Student: A leucine just past one of the target's helices sits among several of the binder's hydrophobic side chains. What are these two proteins?

Tutor: The target is a restriction endonuclease PLD domain-containing protein from Streptococcaceae, and its partner is a helical minibinder. Every structure and outcome here is computed, not measured.

Student: So the target sequence is: MLIGGNMLYYEGLEEVIFSKHELLSEEPDELVVISGFLGPAPVERLNELSDMKITVIGGMYPRGLDARLWSSLERISKESNHIDILFTNCEIHSKIYIWKKQGKTLGALIGSANFSSNGLRTDYRESLADATRDTFAPLNTYYKFVLDKKNLKSPI

And the starting binder is: SERRRRERIREILEALVALAGPELRREVERALREVEAAGDDEFIALARERLGVLFDRAGSNASQLEIFRALVELQREIRAADRS

Predicted starting complex, target first:
Amino acid sequence: MLIGGNMLYYEGLEEVIFSKHELLSEEPDELVVISGFLGPAPVERLNELSDMKITVIGGMYPRGLDARLWSSLERISKESNHIDILFTNCEIHSKIYIWKKQGKTLGALIGSANFSSNGLRTDYRESLADATRDTFAPLNTYYKFVLDKKNLKSPI
Amino acid sequence: SERRRRERIREILEALVALAGPELRREVERALREVEAAGDDEFIALARERLGVLFDRAGSNASQLEIFRALVELQREIRAADRS
């Protein structure tokens, strides 16, 4: 049964994130990225995943972010019809990647890797693990907390 | 063609045999035998069923990324057959 997976990844993290949708029980229609820090390169690469609605949440920017990063992320969001970029109003250091279909979680990755070139392209420096099926409901609860309007800044 | 797709699936499973520890290898070798013995109307359904078994057994192997890659390739072949 092809549900969620049971592997630990510590190399090729970008490849794993951008291919995970192919190893799920169904073809997902949604990807949620919760990361402390964001880099523009992997965020822009999300345009390769045009069959999903994608929400990217930056958690370590409650006091703002660098102007060059802001400009890059704003451009990506404005030019995309399927990528929304949000920021939390409190510090959230989680690194969580969730694939969904019609609201149902199909799989997730949890670990240390921020959604940035440094987090994803430095083999053996970060890790991500497949979340077990038993954690899908708690992950959805946590995701709803992160997306509560009171915990978000205005969207881009 | 079915012959070309069957050959690609065989190649993927053979690569998995080379990567796998004993428990996964046993399952891959079983999958390889079953897919090779299956008729042209059946081998994709068998491959799909075996992909689930192989994925469940993948987590104990040292070659995680390479096994992940091979399983993605297998899924791509299965999905391509469903669209034809």
């Amino acid at each position: 049964m092809l549900i969620g997976g049971n592997m630990l990844y510590y190399e090729g993290l970008e490849e794993v994130i951008f291919s995970k949708h192919e190893l799920l029980s169904e073809e997902p229609d949604e990807l949620v990225v919760i990361s402390g820090f964001l880099g523009p390169a992997p965020v822009e690469r999300l345009n390769e995943l045009s069959d999903m609605k994608i929400t990217v949440i930056g958690g370590m920017y409650p006091r703002g972010l660098d102007a060059r990063l802001w400009s890059s992320l704003e451009r990506i969001s404005k030019e995309s019809n399927h990528i929304d970029i949000l920021f939390t109003n409190c510090e959230i250091h989680s690194k969580i990647y969730i694939w969904k279909k019609q609201g149902k979680t199909l799989g997730a990755l949890i670990g240390s890797a921020n959604f940035s070139s440094n987090g994803l392209r430095t083999d053996y420096r970060e890790s991500l693990a497949d979340a077990t099926r038993d954690t899908f409901a708690p992950l959805n609860t946590y995701y709803k907390f992160v997306l509560d309007k009171k915990n978000l800044k205005s969207p881009i | 063609s079915e012959r070309r797709r069957r050959e690609r699936i065989r190649e993927i499973l053979e690569a998995l045999v080379a990567l796998a520890g004993p428990e996964l290898r046993r399952e891959v070798e079983r999958a390889l035998r079953e897919v090779e013995a299956a008729g042209d109307d059946e081998f994709i359904a068998l491959a799909r069923e075996r992909l689930g078994v192989l994925f469940d057994r993948a987590g104990s192997n040292a070659s995680q990324l390479e096994i992940f890659r091979a399983l993605v390739e297998l899924q791509r072949e299965i999905r391509a057959a469903d669209r034809s």

Each variant is compared with the parent, the best design so far. Is Arg79→Tyr predicted to be worse at binding?

Tutor: Yes, far worse. Arg79, in the binder's fourth helix, forms a salt bridge with the target's Glu27. Tyrosine cannot supply that positive charge, which may be why no reliable complex emerges. Arginine stays.

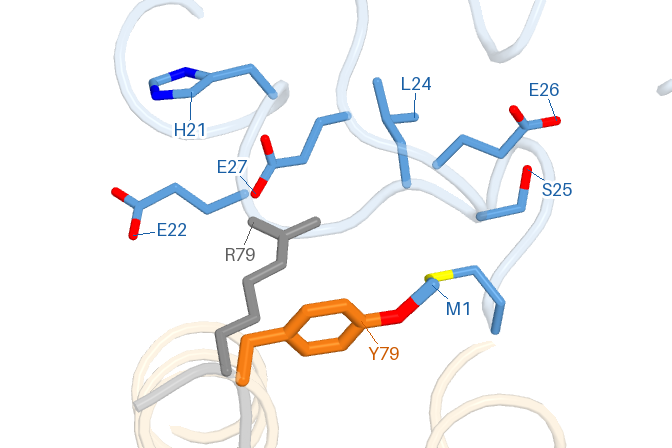
Arg79→Tyr near the target's Glu22 and Glu27, with the old side chain gray, the new one orange and target residues blue. The close-ups each come from a single predicted structure, whose polar contacts are dashed; a bond that most other predictions lack is treated as absent in the text.

Student: Is the Phe55→Tyr variant expected to bind less well?

Tutor: No, better. This third-helix ring keeps its contacts with the target's Leu2, Gly4, Gly5, Met7 and Leu23, and gains hydrogen bonds to Lys20 and the backbone of both glycines. The hydroxyl seems to find polar partners beside a greasy patch. This becomes the parent.

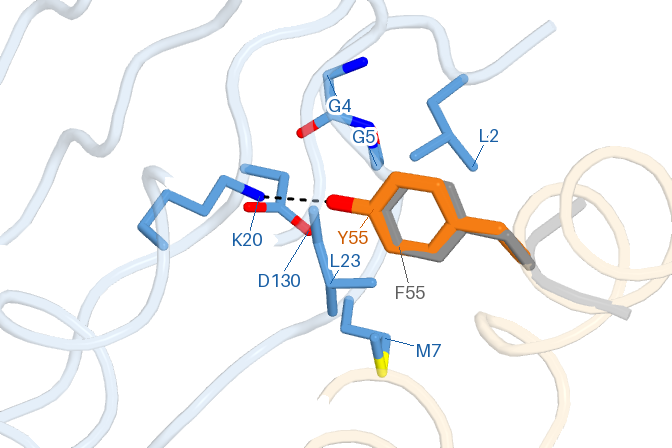
Phe55→Tyr with the target's Gly4, Gly5, Lys20 and Leu23.

Student: Is predicted binding impaired by Tyr55→Lys + Leu65→Gln?

Tutor: Yes, severely, and the binder cannot be placed with confidence. Lysine removes the ring and puts a positive charge near the target's Lys20. Glutamine replaces a fourth-helix leucine that rests against the target's Glu11 and Gly12. Either could be responsible, and neither is kept.

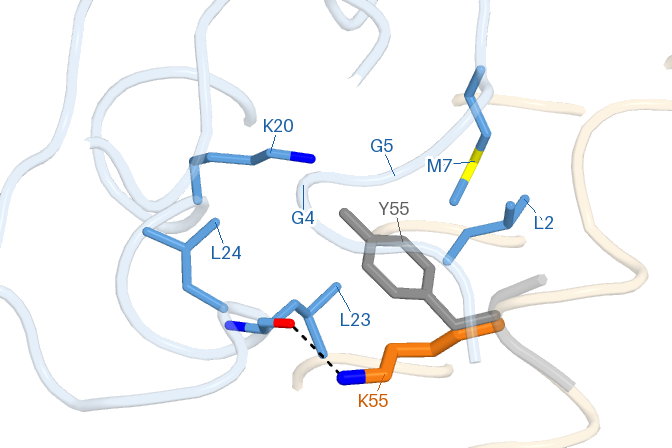
Tyr55→Lys with the target's Leu2, Met7, Lys20 and Leu23.

Student: Is Phe68→Val worse at binding in the model?

Tutor: Yes, much worse, with no dependable binding arrangement. From the fourth helix, Phe68 reaches the target's Met7, Tyr9, Val16, Ser19, Lys20 and Leu23. Valine is hydrophobic too, but probably too small to fill that space, so phenylalanine remains.

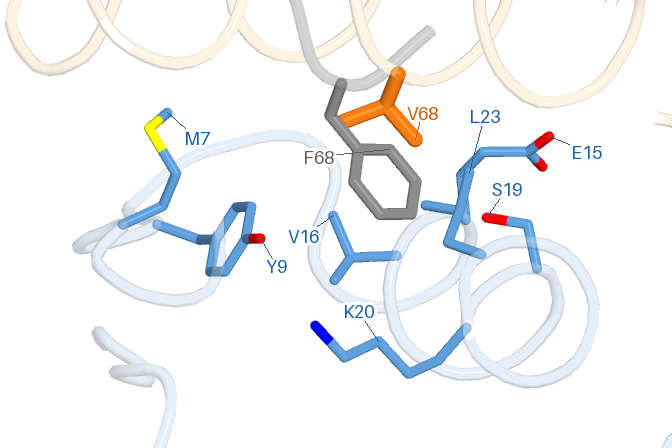
Phe68→Val with the target's Met7, Tyr9, Val16 and Leu23.

Student: Should we expect Gly59→Leu to bind less well?

Tutor: Yes, less well. Gly59, in the loop between the third and fourth helices, makes a backbone hydrogen bond to the target's Asn6. Leucine merely leans against Asn6, and the backbone bond from the binder's Asp56 disappears too. The close approach seems to need glycine, which stays.

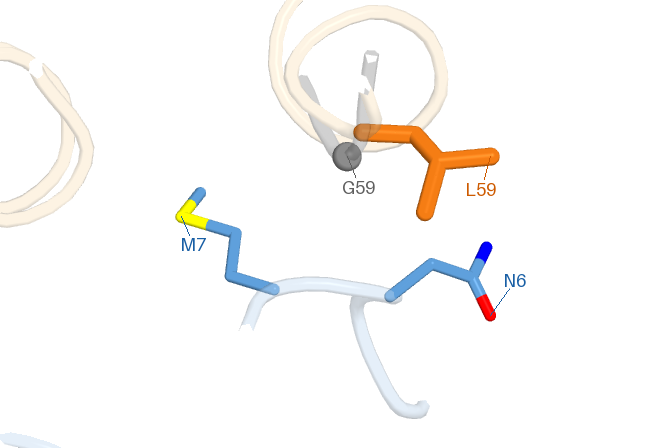
Gly59→Leu beside the target's Asn6 and Met7.

Student: Does Arg69→Lys impair computed binding?

Tutor: No, it's about the same. Lysine still touches the target's Glu15 from the fourth helix, but loses arginine's salt bridge. That bridge appears dispensable, at least while a long, positive side chain remains. The parent is unchanged.

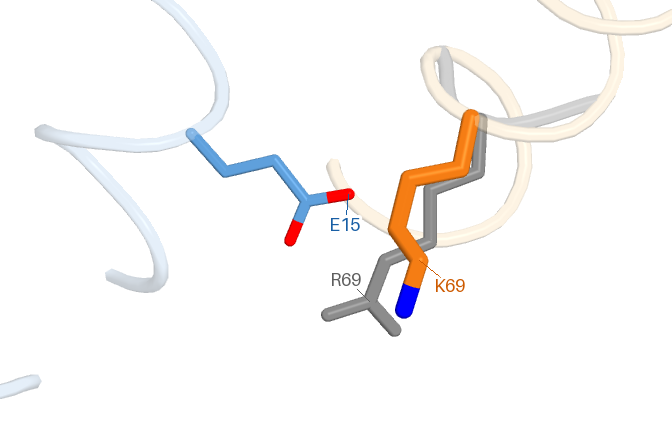
Arg69→Lys beside the target's Glu15.

Student: Is the Gln64→Pro variant predicted to be a worse binder?

Tutor: No, a better one, and it becomes the parent. Glutamine lies against the target's Met7 and Leu8, and proline extends that contact to Tyr10. Proline often disrupts helices, but here, near the start of the fourth, it may steady the backbone while offering a compact nonpolar surface.

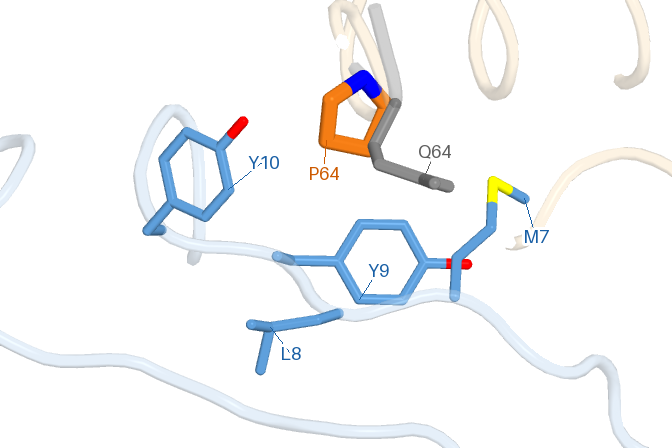
Gln64→Pro with the target's Met7, Leu8, Tyr9 and Tyr10.

Student: Does Arg30→Glu bind less well in the prediction?

Tutor: No, about as well. Neither residue at this second-helix position makes lasting contact with the target, which presumably explains why a charge reversal matters so little. It isn't carried forward.

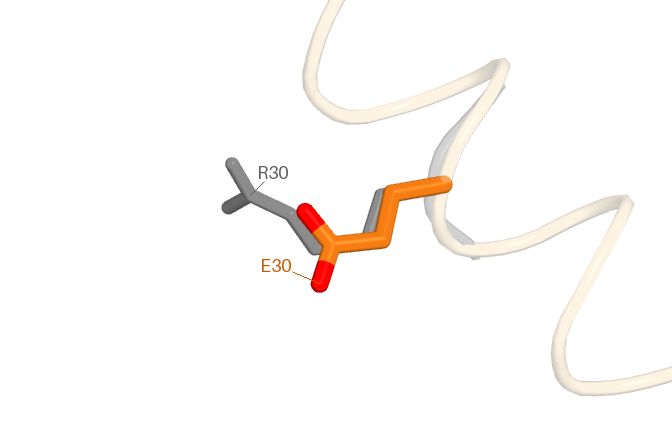
Arg30→Glu, with no target residue close enough to be drawn.

Student: Is modelled binding impaired by Leu51→Tyr + Leu65→Phe?

Tutor: Yes, greatly. Position 51, in the third helix, leaves the target's Leu2 to touch Leu23 and hydrogen-bond to its backbone. Phe65 spreads onto the target's Glu15 and Val16. Meanwhile the binder's Tyr55 loses Leu2 and Met7, and its Arg69 no longer rests against Glu15. The extra bulk may shift the whole fit, though neither edit can be singled out. Both leucines stay.

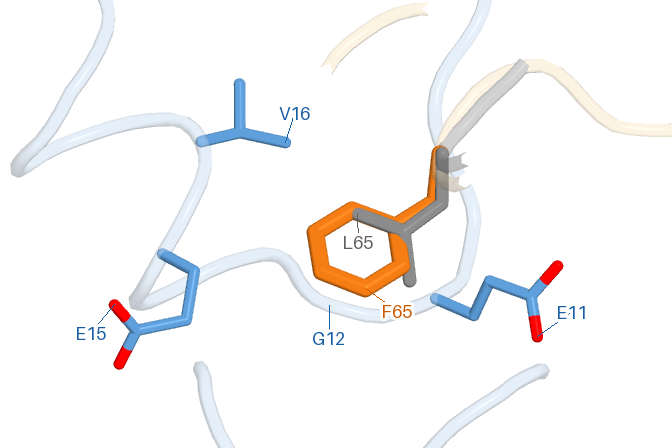
Leu65→Phe with the target's Glu11, Gly12, Glu15 and Val16.

Student: Is Arg69→Trp + Arg76→Lys expected to be worse at binding?

Tutor: Yes, worse. Tryptophan abandons the target's Glu15 and only grazes Ser19. Farther along the fourth helix, Lys76 touches the target's Glu22 without the old salt bridge, which the binder's Arg79 takes up. This acidic stretch plausibly prefers the arginines, which are retained, but the two effects can't be separated.

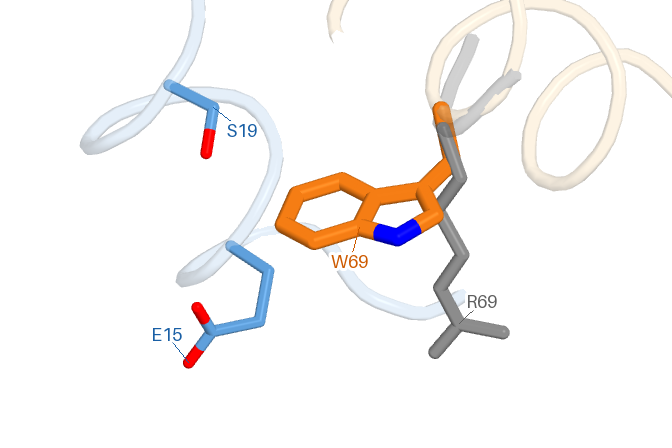
Arg69→Trp near the target's Glu15 and Ser19.

Student: Is Leu71→Asn + Gln75→Arg predicted to bind less well?

Tutor: Yes, far less well, so both fourth-helix edits are dropped. Asn71 still meets the target's Leu23 and adds Ile3, but brings a polar amide to hydrophobic neighbors. Position 75 trades a hydrogen bond to the target's backbone at Glu22 for bonds at Leu23 and Leu24. The binder's Leu51 and Tyr55 both lose Leu2, and Tyr55 loses its Lys20 bond. The new contacts apparently don't repay those losses.

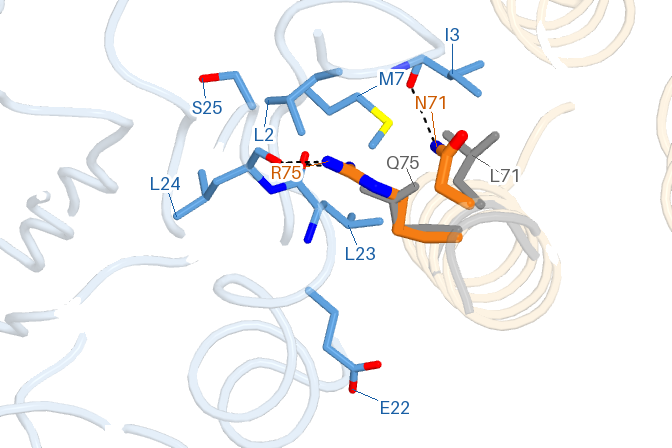
Leu71→Asn + Gln75→Arg with the target's Ile3, Glu22, Leu23 and Leu24.

Student: Does Ala58→Tyr impair predicted binding?

Tutor: Yes, heavily. Ala58, late in the third helix, sits against the target's Met7, while the much larger tyrosine hardly reaches it. There is probably room for a methyl group but not a ring. Alanine stays.

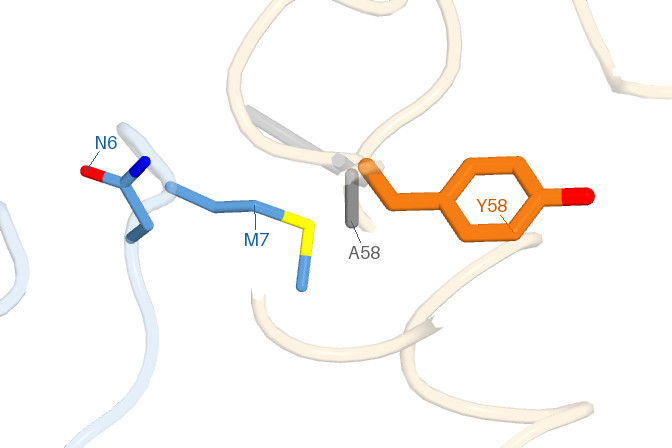
Ala58→Tyr beside the target's Asn6 and Met7.

Student: Is Leu71→Met + Arg76→Pro a worse binder in the model?

Tutor: Yes, far worse, and no trustworthy complex is found. The parent's Leu71 touches the target's Leu23, and its Arg76 pairs with Glu22. Methionine is a mild swap, whereas proline removes a charge and may kink the fourth helix. That makes proline the likelier cause, though it isn't tested alone. Neither is kept.

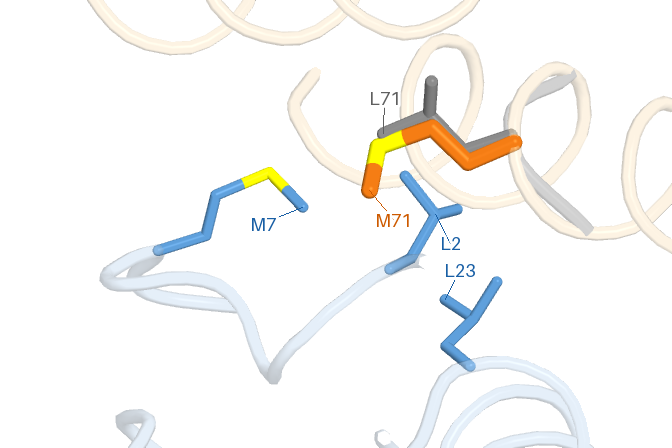
Leu71→Met with the target's Leu2, Met7 and Leu23.

Student: Is Asp56→Glu + Ala62→Ser expected to bind less well?

Tutor: No, better, and it becomes the parent. Position 56 in the third helix and position 62 in the loop keep their backbone hydrogen bonds to the target's Asn6 and Tyr10, respectively. The binder's Tyr55 actually loses contact with Gly4 and Met7. The contacts don't explain the gain, and neither edit can claim it alone.

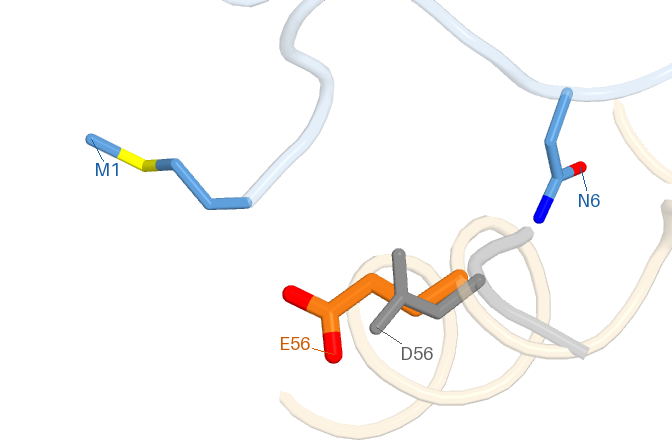
Asp56→Glu near the target's Met1 and Asn6.

Student: Is computed binding impaired by Tyr55→Arg + Pro64→Ile?

Tutor: Yes, sharply. Arg55 hydrogen-bonds to the target's Asn6 and Leu23 backbone, but gives up Leu2, Gly5 and Lys20. Ile64 moves from the target's Leu8 and Tyr10 to Met7 and Tyr9, and the binder's Phe68 loses Met7. As with lysine, a positive residue at 55 may fit poorly, but again a second edit clouds the cause. The parent stands.

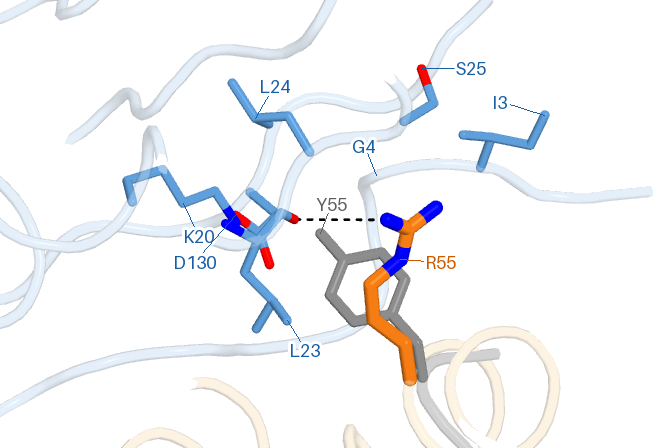
Tyr55→Arg with the target's Gly4, Lys20, Leu23 and Leu24.

Student: Is Tyr55→Phe predicted to be worse at binding?

Tutor: Yes, worse. Phenylalanine keeps the target's Leu2, Gly5 and Leu23 and regains Gly4, but cannot hydrogen-bond to Lys20. Only the hydroxyl differs, so this supports its value in a second background. Tyrosine stays.

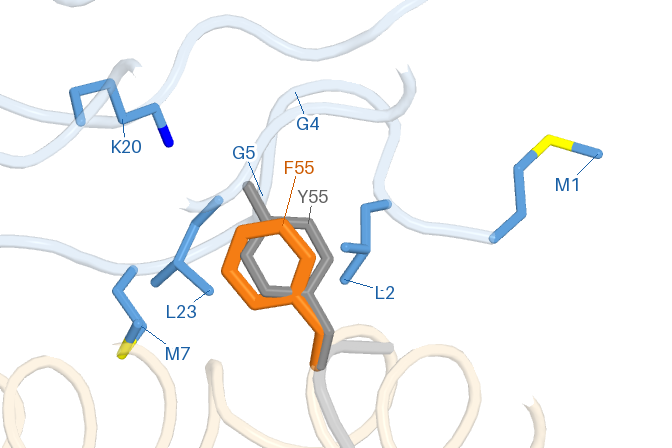
Tyr55→Phe with the target's Leu2, Gly5, Lys20 and Leu23.

Student: Which design is best overall?

Tutor: The one carrying Phe55→Tyr + Asp56→Glu + Ala62→Ser + Gln64→Pro. Its modelled interface is confident, and it is predicted to bind far better than the start.

Its sequence is: SERRRRERIREILEALVALAGPELRREVERALREVEAAGDDEFIALARERLGVLYERAGSNSSPLEIFRALVELQREIRAADRS

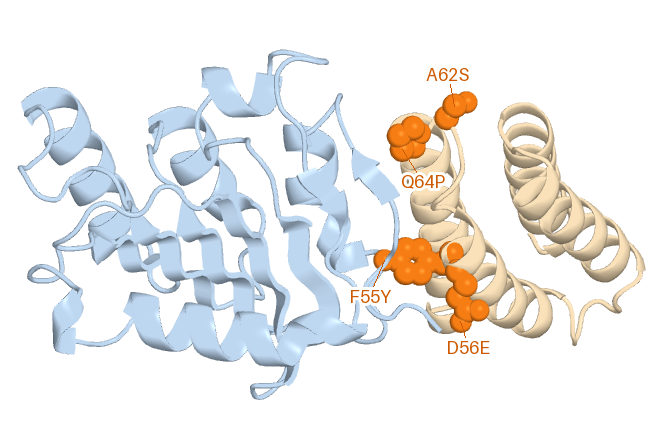
The whole final complex, with the target pale blue, the binder pale orange and the side chains that differ from the start as orange spheres.

Student: What does this target want from a binder?

Tutor: The predictions favor a large aromatic at binder position 68 and a tyrosine at 55, whose hydroxyl reaches the target's Lys20. With the binder's Leu51, Leu71 and Val72, these cover the hydrophobic patch around the target's Leu2, Met7 and Leu23. Beside it, they favor small residues at 58 and 59, proline at 64, and backbone hydrogen bonds to the target's Asn6 and Tyr10. Glu56 and Ser62 are supported only as a pair.

Positive side chains at 69 and 76 suit the target's Glu15 and Glu22, with lysine tolerated at 69. Arginine is also favored over tyrosine at 79, although its Glu27 bridge is absent from the final model.

The predictions argue against shrinking 68 or enlarging 58 or 59. Less certainly, since these come in paired edits, they disfavor positive charge at 55, rings at 51 and 65, a polar residue at 71 and proline deep in the fourth helix.